# Shaping a minibinder against the SH2 domain of mouse SH2 domain-containing protein 4B

The target is the SH2 domain of mouse SH2 domain-containing protein 4B.

Target sequence: WFHGIISRESAEDLLENMTEGAFLVRVSEKIWGYTLSYRLQRGFKHFLVDASGDFYSFLGVDPNRHATLTDLIDFHKEEIITVSGGELLQEPC

Starting binder sequence: NQISLLKKLFEEVAKEIKGYSKIFKELEEDAIDAAENIQHRQGKPITKKQLISMLKEMLKNTKIRLKHSSPKDRIRLNEVITILKLLIKKLEAQ

Backbone model:
């Protein structure tokens, strides 16, 4: 699921033909941040990863702190990211 | 709303700095994504205080990335830091 340095548009192209719950992690092309790109039923969502401490979480969204990026991803295979969106990581791209 | 204000402030900063249009686009997209995700999580509009806090966290993350970057990328990351500081200052003045 880790795609390295790809654009938002390239991430959306990769996810375009996948079903809701498909995801990938990328590094932002110019800013060098990790971002999770997620396939909705229609469209996409992008979650910035907070890595400012010795932990990983989704910036401003998830209070849970994880030791690694992989732990963050694995946690959200079982737990929704937001209550209103119900985002659950199902199919790695 | 505060997301519309953020978009307006990005345009103002772009005029003041000139020449960073691609960096501004990517940074604006990231900031809008983060703000929208906060709104969706709480089920209500993001407040100005929350928007400022979000930008400060983005600034903190960018500084961490700067520490691990190549010299070429450091120039670009320092420009992002400058943009985020200006946005925060403009929001605090609102």
């Amino acid at each position: 699921w880790f795609h390295g340095i790809i654009s938002r548009e390239s991430a959306e192209d990769l996810l375009e033909n996948m079903t809701e719950g498909a995801f990938l992690v990328r590094v932002s092309e110019k800013i060098w941040g990790y971002t999770l790109s997620y396939r909705l039923q229609r469209g996409f969502k992008h979650f910035l990863v907070d890595a400012s401490g010795d932990f990983y979480s989704f910036l401003g969204v998830d209070p849970n702190r994880h030791a690694t990026l992989t732990d963050l991803i694995d946690f959200h295979k079982e737990e929704i990211i937001t209550v209103s969106g119900g985002e659950l990581l199902q199919e790695p791209c | 709303n505060q997301i519309s204000l953020l978009k307006k402030l990005f345009e103002e900063v772009a005029k003041e700095i000139k020449g960073y249009s691609k960096i501004f686009k990517e940074l604006e997209e990231d900031a809008i994504d983060a703000a929208e995700n906060i709104q969706h999580r709480q089920g209500k509009p993001i407040t100005k205080k929350q928007l400022i806090s979000m930008l400060k966290e983005m600034l903190k993350n960018t500084k961490i990335r700067l520490k691990h970057s190549s010299p070429k990328d450091r120039i670009r990351l320092n420009e992002v830091i400058t943009i985020l500081k200006l946005l925060i200052k403009k929001l605090e003045a609102q």

All structures and changes in binding described here are computed predictions, not measurements.

## Binder helices 2 and 3 along the target

What happens with Arg41Asp and Thr47Ser? Binder Arg41, on helix 2, hydrogen-bonds to the backbone of target Gly60 and rests on target Val61 and Thr82; binder loop residue Thr47 makes no lasting contact.

Predicted affinity is much higher, and both swaps are kept. Asp41 retains the packing and bonds to the backbone of target Val83 instead. A short acid may fit this loop better, though its effect is not isolated.

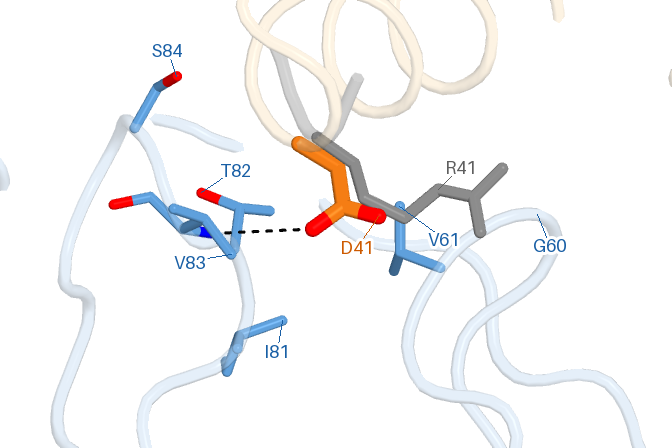
Arg41Asp beside target Gly60, Val61, Thr82 and Val83, with the old side chain gray, the new one orange and target residues blue. Only one of the repeated predictions is pictured each time, with dashes for its possible hydrogen bonds; the text goes by what most predictions agree on, which may be fewer bonds.

How do Asn37Leu, Gln42Tyr and Asn61Phe fare? Binder Asn37 bonds to the backbone of target His46, and Gln42 grazes target Ser84. Asn61, on helix 3, bonds to target Asp50 and the target's Ala51 backbone.

The mutant is predicted to be very damaging and is dropped. It cannot be placed reliably on the target, possibly because leucine and phenylalanine side chains cannot replace the asparagines' hydrogen bonds.

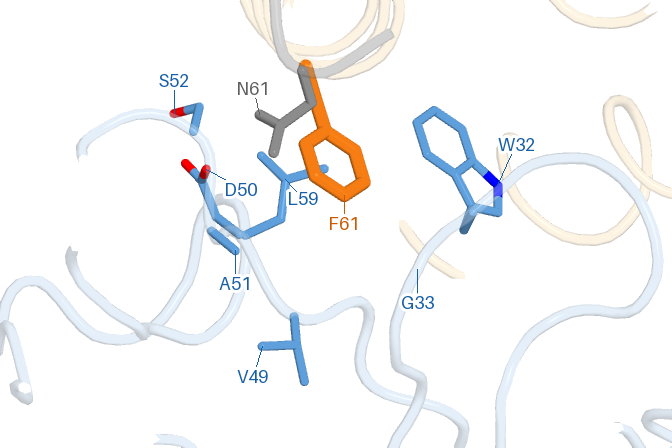
Asn61Phe near target Trp32, Asp50, Ala51 and Ser52.

What about Glu26Gln, Asp30Ile and Val80Ile? Binder Glu26 lies against target Lys30 and Ile31, Asp30 against target Leu48, and Val80, on helix 4, against target Ile31.

Predicted affinity is far lower than for the best design so far, and no dependable binding arrangement emerges. Removing two acids may weaken attraction to the target's basic residues.

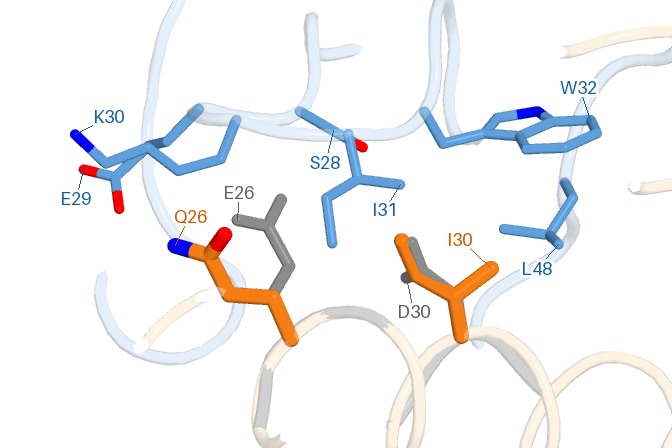
Glu26Gln and Asp30Ile, overlaid on the earlier pose, near target Lys30, Ile31 and Leu48.

What do three aromatic swaps, Leu27Phe, His40Tyr and Gly43Tyr, do? Binder Leu27 touches target Ile31, His40 bonds to target Lys45 and through its backbone to target Ser84, and loop residue Gly43 skims that serine.

They are predicted to be harmful and are set aside. Phe27 still meets Ile31 and Tyr43 leans on Ser84, but Tyr40 lacks the hydrogen bond to Lys45. The added bulk may not repay that loss.

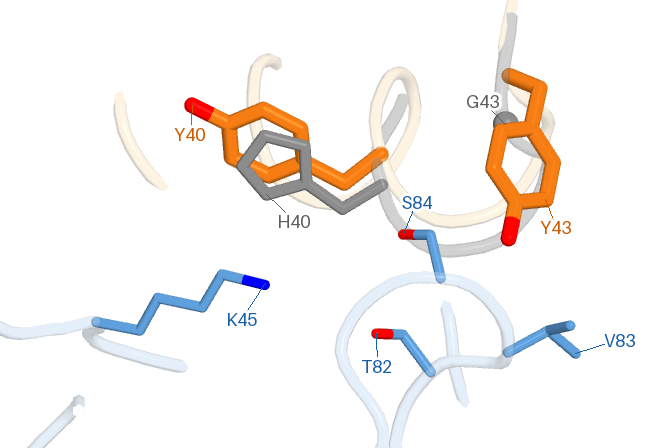
His40Tyr and Gly43Tyr beside target Lys45 and Ser84.

How does the design respond to Glu29Tyr and Thr62Arg? Binder Glu29 rests on target Arg8, near the like-charged target Glu9, while Thr62 brushes target Trp32.

Predicted affinity is much lower, so this mutant is dropped. Tyr29 still meets Arg8, and Arg62 only just reaches target Ile31. Binder Ile23 and Leu27 leave Ile31, and binder Met58 leaves Trp32, suggesting that the helices settle less well in this particular sequence.

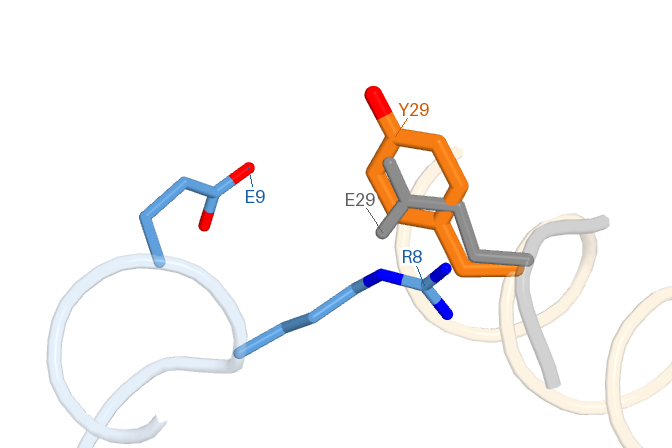
Glu29Tyr beside target Arg8 and Glu9.

## The end of helix 2 and the target's Thr82 loop

What follows from Glu26Asp, His40Ser and Thr62Arg? Binder Glu26 contacts target Lys30 and Ile31, His40 bonds to target Lys45 and Ser84, and Thr62 lightly meets target Trp32.

The combination is predicted to be advantageous and becomes the best design so far. Ser40 bonds to target Lys45, Thr82, Ser84 and Gly85. Arg62 lies on Ile31 and bonds to its backbone, while Asp26 hardly reaches Lys30. Small, polar serine probably lets the helix end nestle into the loop, though all three swaps may contribute.

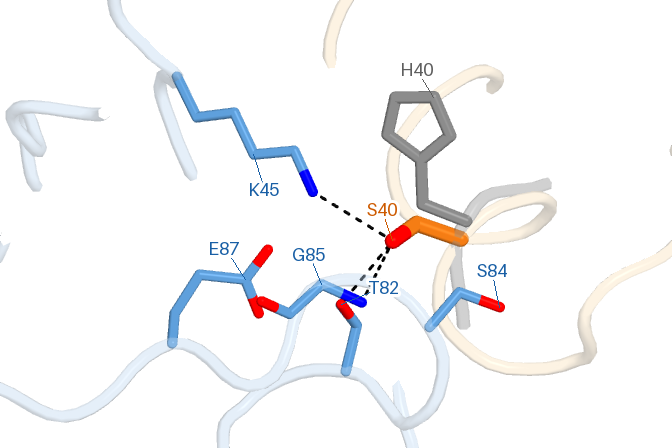
His40Ser among target Lys45, Thr82, Ser84 and Gly85.

Where do Ser40Thr and Ile64Phe lead? Binder Ser40 holds that hydrogen-bond network, and Ile64, on helix 3, grazes target Ser52.

The pair is predicted to be strongly damaging. Phe64 settles against Ser52, but Thr40 loses the bond to target Gly85 and the packing against target Thr82. Threonine's extra methyl group may crowd the loop.

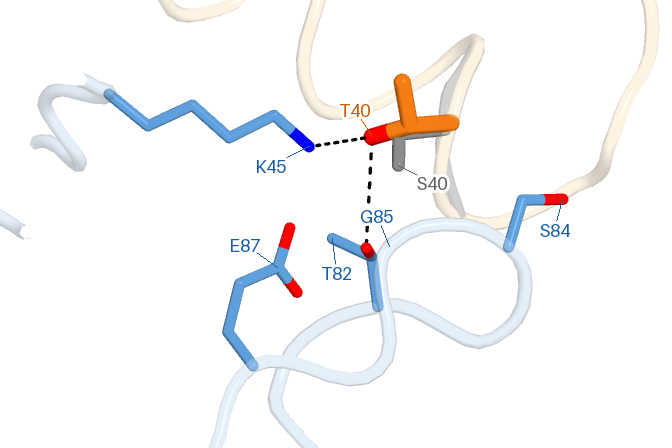
Ser40Thr with target Lys45, Thr82, Ser84 and Gly85.

What is the effect of Asp30Glu, Ser40Glu and Glu57Lys? Binder Asp30 touches target Leu48, Ser40 bonds to the target loop, and Glu57 rests on target Leu59 near the like-charged target Asp50.

Predicted affinity is lower. Glu30 additionally reaches target Ile31, Lys57 removes the charge conflict, and Glu40 forms a salt bridge with target Lys45. However, position 40 loses its loop bonds, which may matter more than the new charge pair.

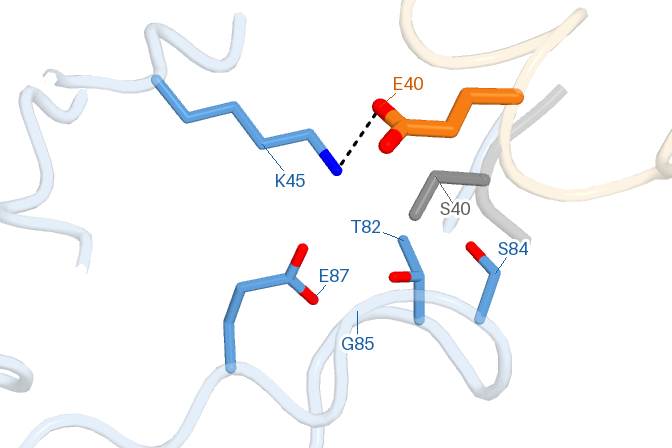
Ser40Glu near target Lys45, Thr82, Ser84 and Glu87.

## Helix 2 from target Arg8 to Val61

How do Asp33Glu, Asp41Asn and Glu57Val compare with the best design so far? Binder Asp33 forms a salt bridge with target Arg8, Asp41 bonds to the backbone of target Val83, and Glu57 touches target Leu59.

The mutant is predicted to be harmful, although all those contacts survive. Binder Ser40 loses its bonds to target Lys45 and Thr82, so even conservative swaps may disturb a network nearby.

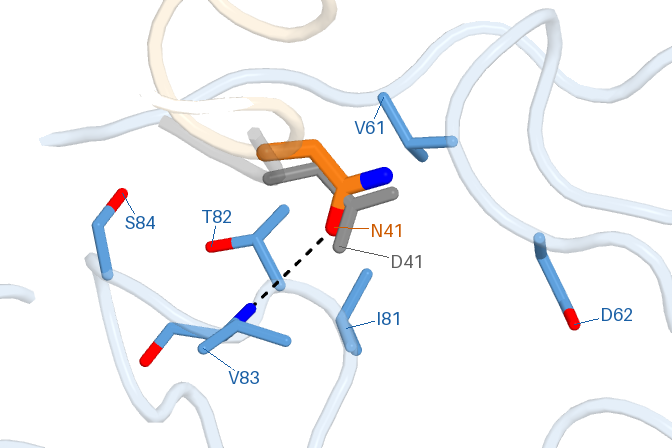
Asp41Asn beside target Val61, Thr82 and Val83.

What comes of Asp33Tyr, Asp41Phe and Asp73Thr? Binder Asp33 pairs with target Arg8, Asp41 sits against target Val61 and Thr82, and Asp73, on helix 4, has no regular target partner.

Predicted affinity is far lower, and the binder's placement becomes uncertain. Losing the salt bridge and pushing a ring against the loop are both plausible causes.

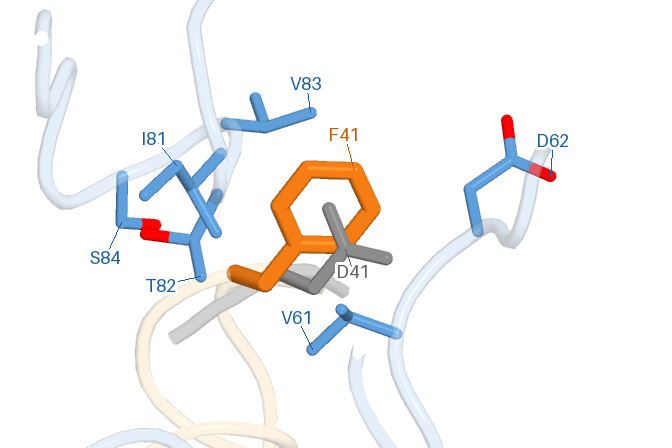
Asp41Phe, overlaid on the earlier pose, near target Val61, Thr82 and Val83.

And Asp33Trp with Arg65Gln and Asp73Ile? Binder Asp33 pairs with target Arg8, Arg65 lies on target Trp32 and bonds to its backbone, and Asp73 lacks a lasting contact.

These swaps are predicted to be very harmful, leaving no trustworthy model of the complex. Tryptophan cannot supply the charge that suits Arg8, and the shorter glutamine may fail to reach Trp32.

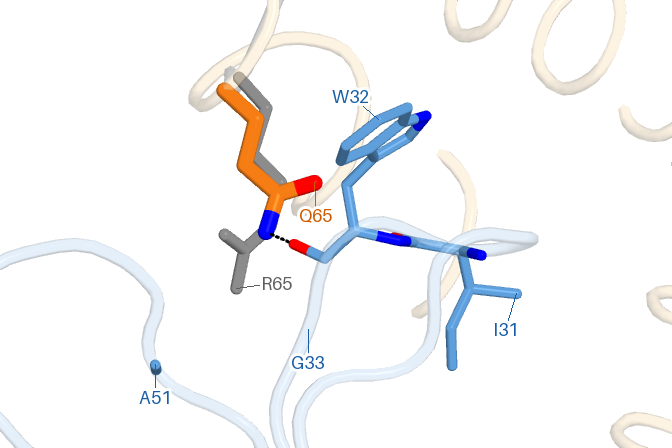
Arg65Gln near target Ile31, Trp32 and Gly33.

What if the swaps are Asp30Phe, Asp33Arg and Asp73Phe? Binder Asp30 meets target Leu48 and Asp33 meets target Arg8, while Asp73 has no consistent partner.

Predicted affinity is much lower, with no reliable placement. Arg33 would face another positive charge, so repulsion is a likely contributor, and Phe30 may be too bulky.

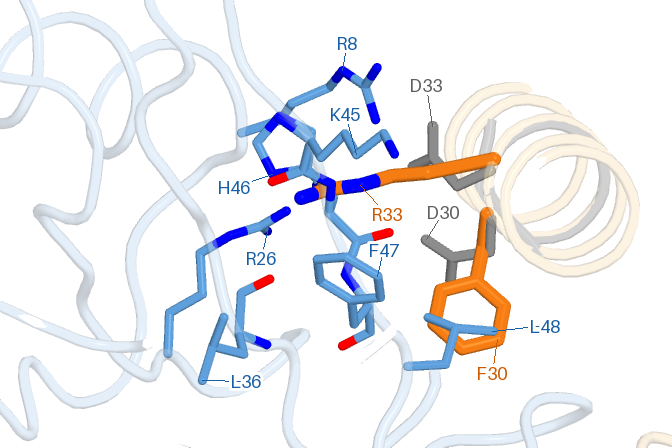
Asp30Phe and Asp33Arg, overlaid on the earlier pose, near target Arg8, His46 and Leu48.

How does Ile38Ala with Ser40Thr turn out? Binder Ile38 covers target Gly60, and Ser40 bonds to target Lys45 and the Thr82 loop.

The mutant is predicted to be highly damaging. Ala38 scarcely reaches Gly60, and Thr40 keeps its backbone bonds to target Ser84 but loses those to target Lys45, Thr82 and Gly85. Both threonine mutants thus suggest a site sized for serine, though neither tests that swap alone.

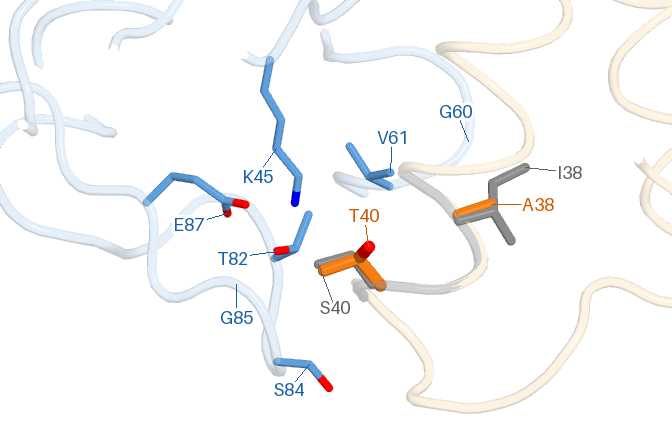
Ser40Thr and Ile38Ala with target Lys45, Gly60, Thr82 and Ser84.

What do Leu27Asp and Ile38Tyr bring? Binder Leu27 now only brushes target Ile31, and Ile38 rests on target Gly60.

Predicted affinity is far lower, so the best design so far is still the one that introduced Ser40. Asp27 presses a charge against nonpolar Ile31, Tyr38 stays on Gly60, and binder Asp41 comes near the like-charged target Asp62. Poorly placed charges and a shifted fit may explain the result.

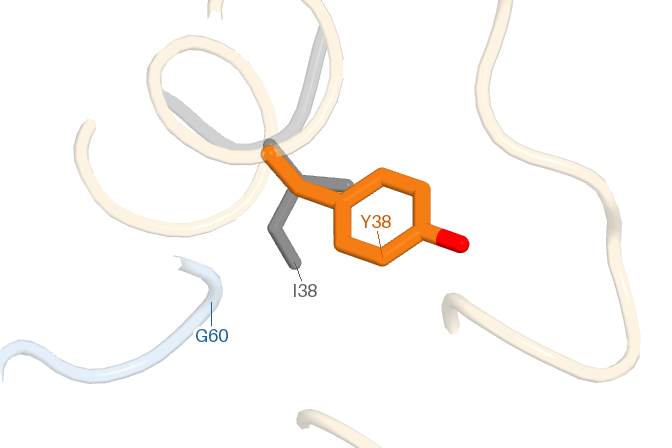
Ile38Tyr beside target Gly60.

What happens with Glu29Tyr, Ala34Thr and Arg76Ser? Binder Glu29 lies on target Arg8, Ala34 skims target Leu48 and Leu59, and Arg76, on helix 4, grazes the target's Glu29 and Lys30.

The mutant is predicted to be helpful, and all three swaps are kept. Tyr29 stays on Arg8, Thr34 sits against Leu59, and Ser76 remains marginal. Threonine may fill a small gap. Tyr29 and Arg62, predicted to be damaging together earlier, now coexist, so their effect appears to depend on the surrounding sequence.

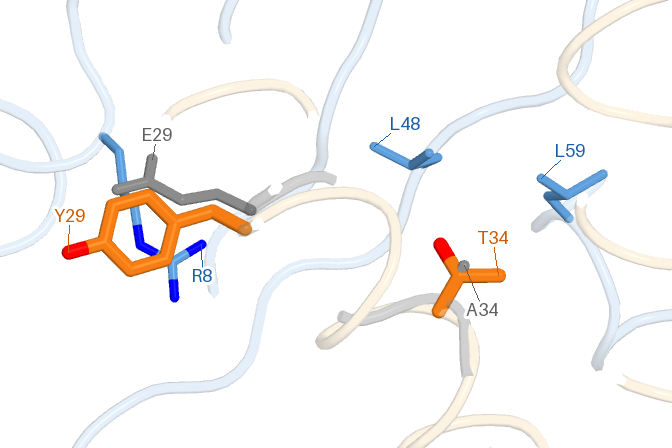
Ala34Thr and Glu29Tyr with target Arg8, Leu48 and Leu59.

How do Asp33Tyr and Ser40Leu fare? Binder Asp33 pairs with target Arg8 and touches target His46, while Ser40 bonds to target Lys45 and the Thr82 loop.

Predicted affinity is much lower, and the mutant is dropped. No convincing complex emerges, probably because two polar anchors disappear at once.

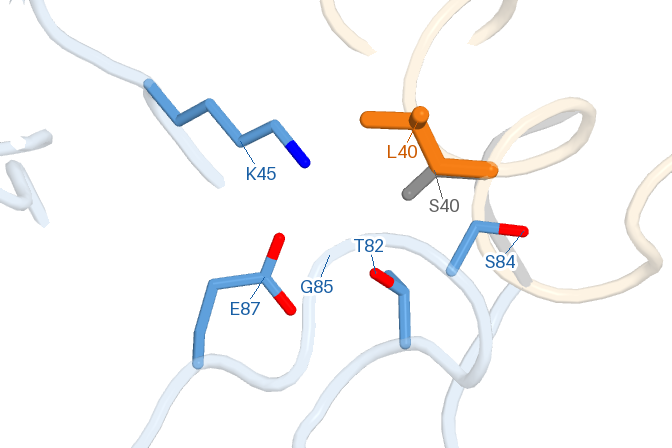
Ser40Leu, overlaid on the earlier pose, near target Lys45, Thr82 and Ser84.

## The whole interface

The best design overall carries Glu26Asp, Glu29Tyr, Ala34Thr, His40Ser, Arg41Asp, Thr47Ser, Thr62Arg and Arg76Ser. Its predicted affinity is much higher than the starting binder's, and its interface is modelled with confidence.

Its sequence: NQISLLKKLFEEVAKEIKGYSKIFKDLEYDAIDTAENIQSDQGKPISKKQLISMLKEMLKNRKIRLKHSSPKDRISLNEVITILKLLIKKLEAQ

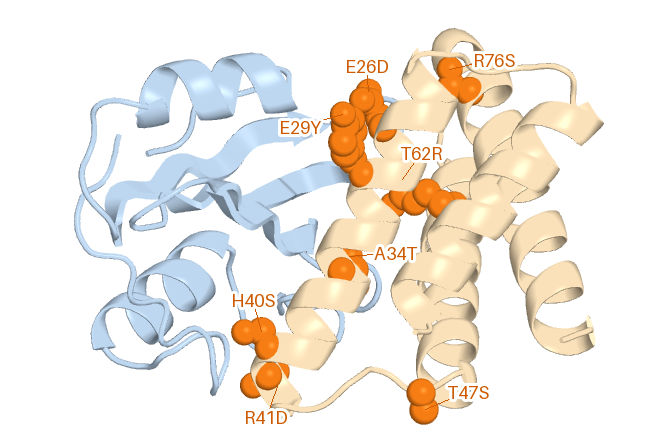
The whole final complex, with the target pale blue, the binder pale orange and side chains that differ from the start as orange spheres.

What does this target want from a binder? The predictions favor compact polar side chains along helix 2: Asp33 for target Arg8, Asn37 for the backbone of target His46, and Ser40 and Asp41 for the target loop from Thr82 to Gly85. Between them, binder Thr34 and Ile38 provide modest packing against target Leu59 and Gly60. On helix 3, binder Met58, Asn61 and Arg62 gather around target Trp32, with Asn61 bonding to target Ser52 and Arg62 to the backbone of target Ile31.

The predictions disfavor aromatic or positive residues at binder position 33, replacing Ser40 with anything larger, much smaller or larger side chains at 38, and hydrophobic replacements for Asp30, Asn37, Asp41 or Asn61. Because every mutant combines swaps, these preferences for single positions remain inferences.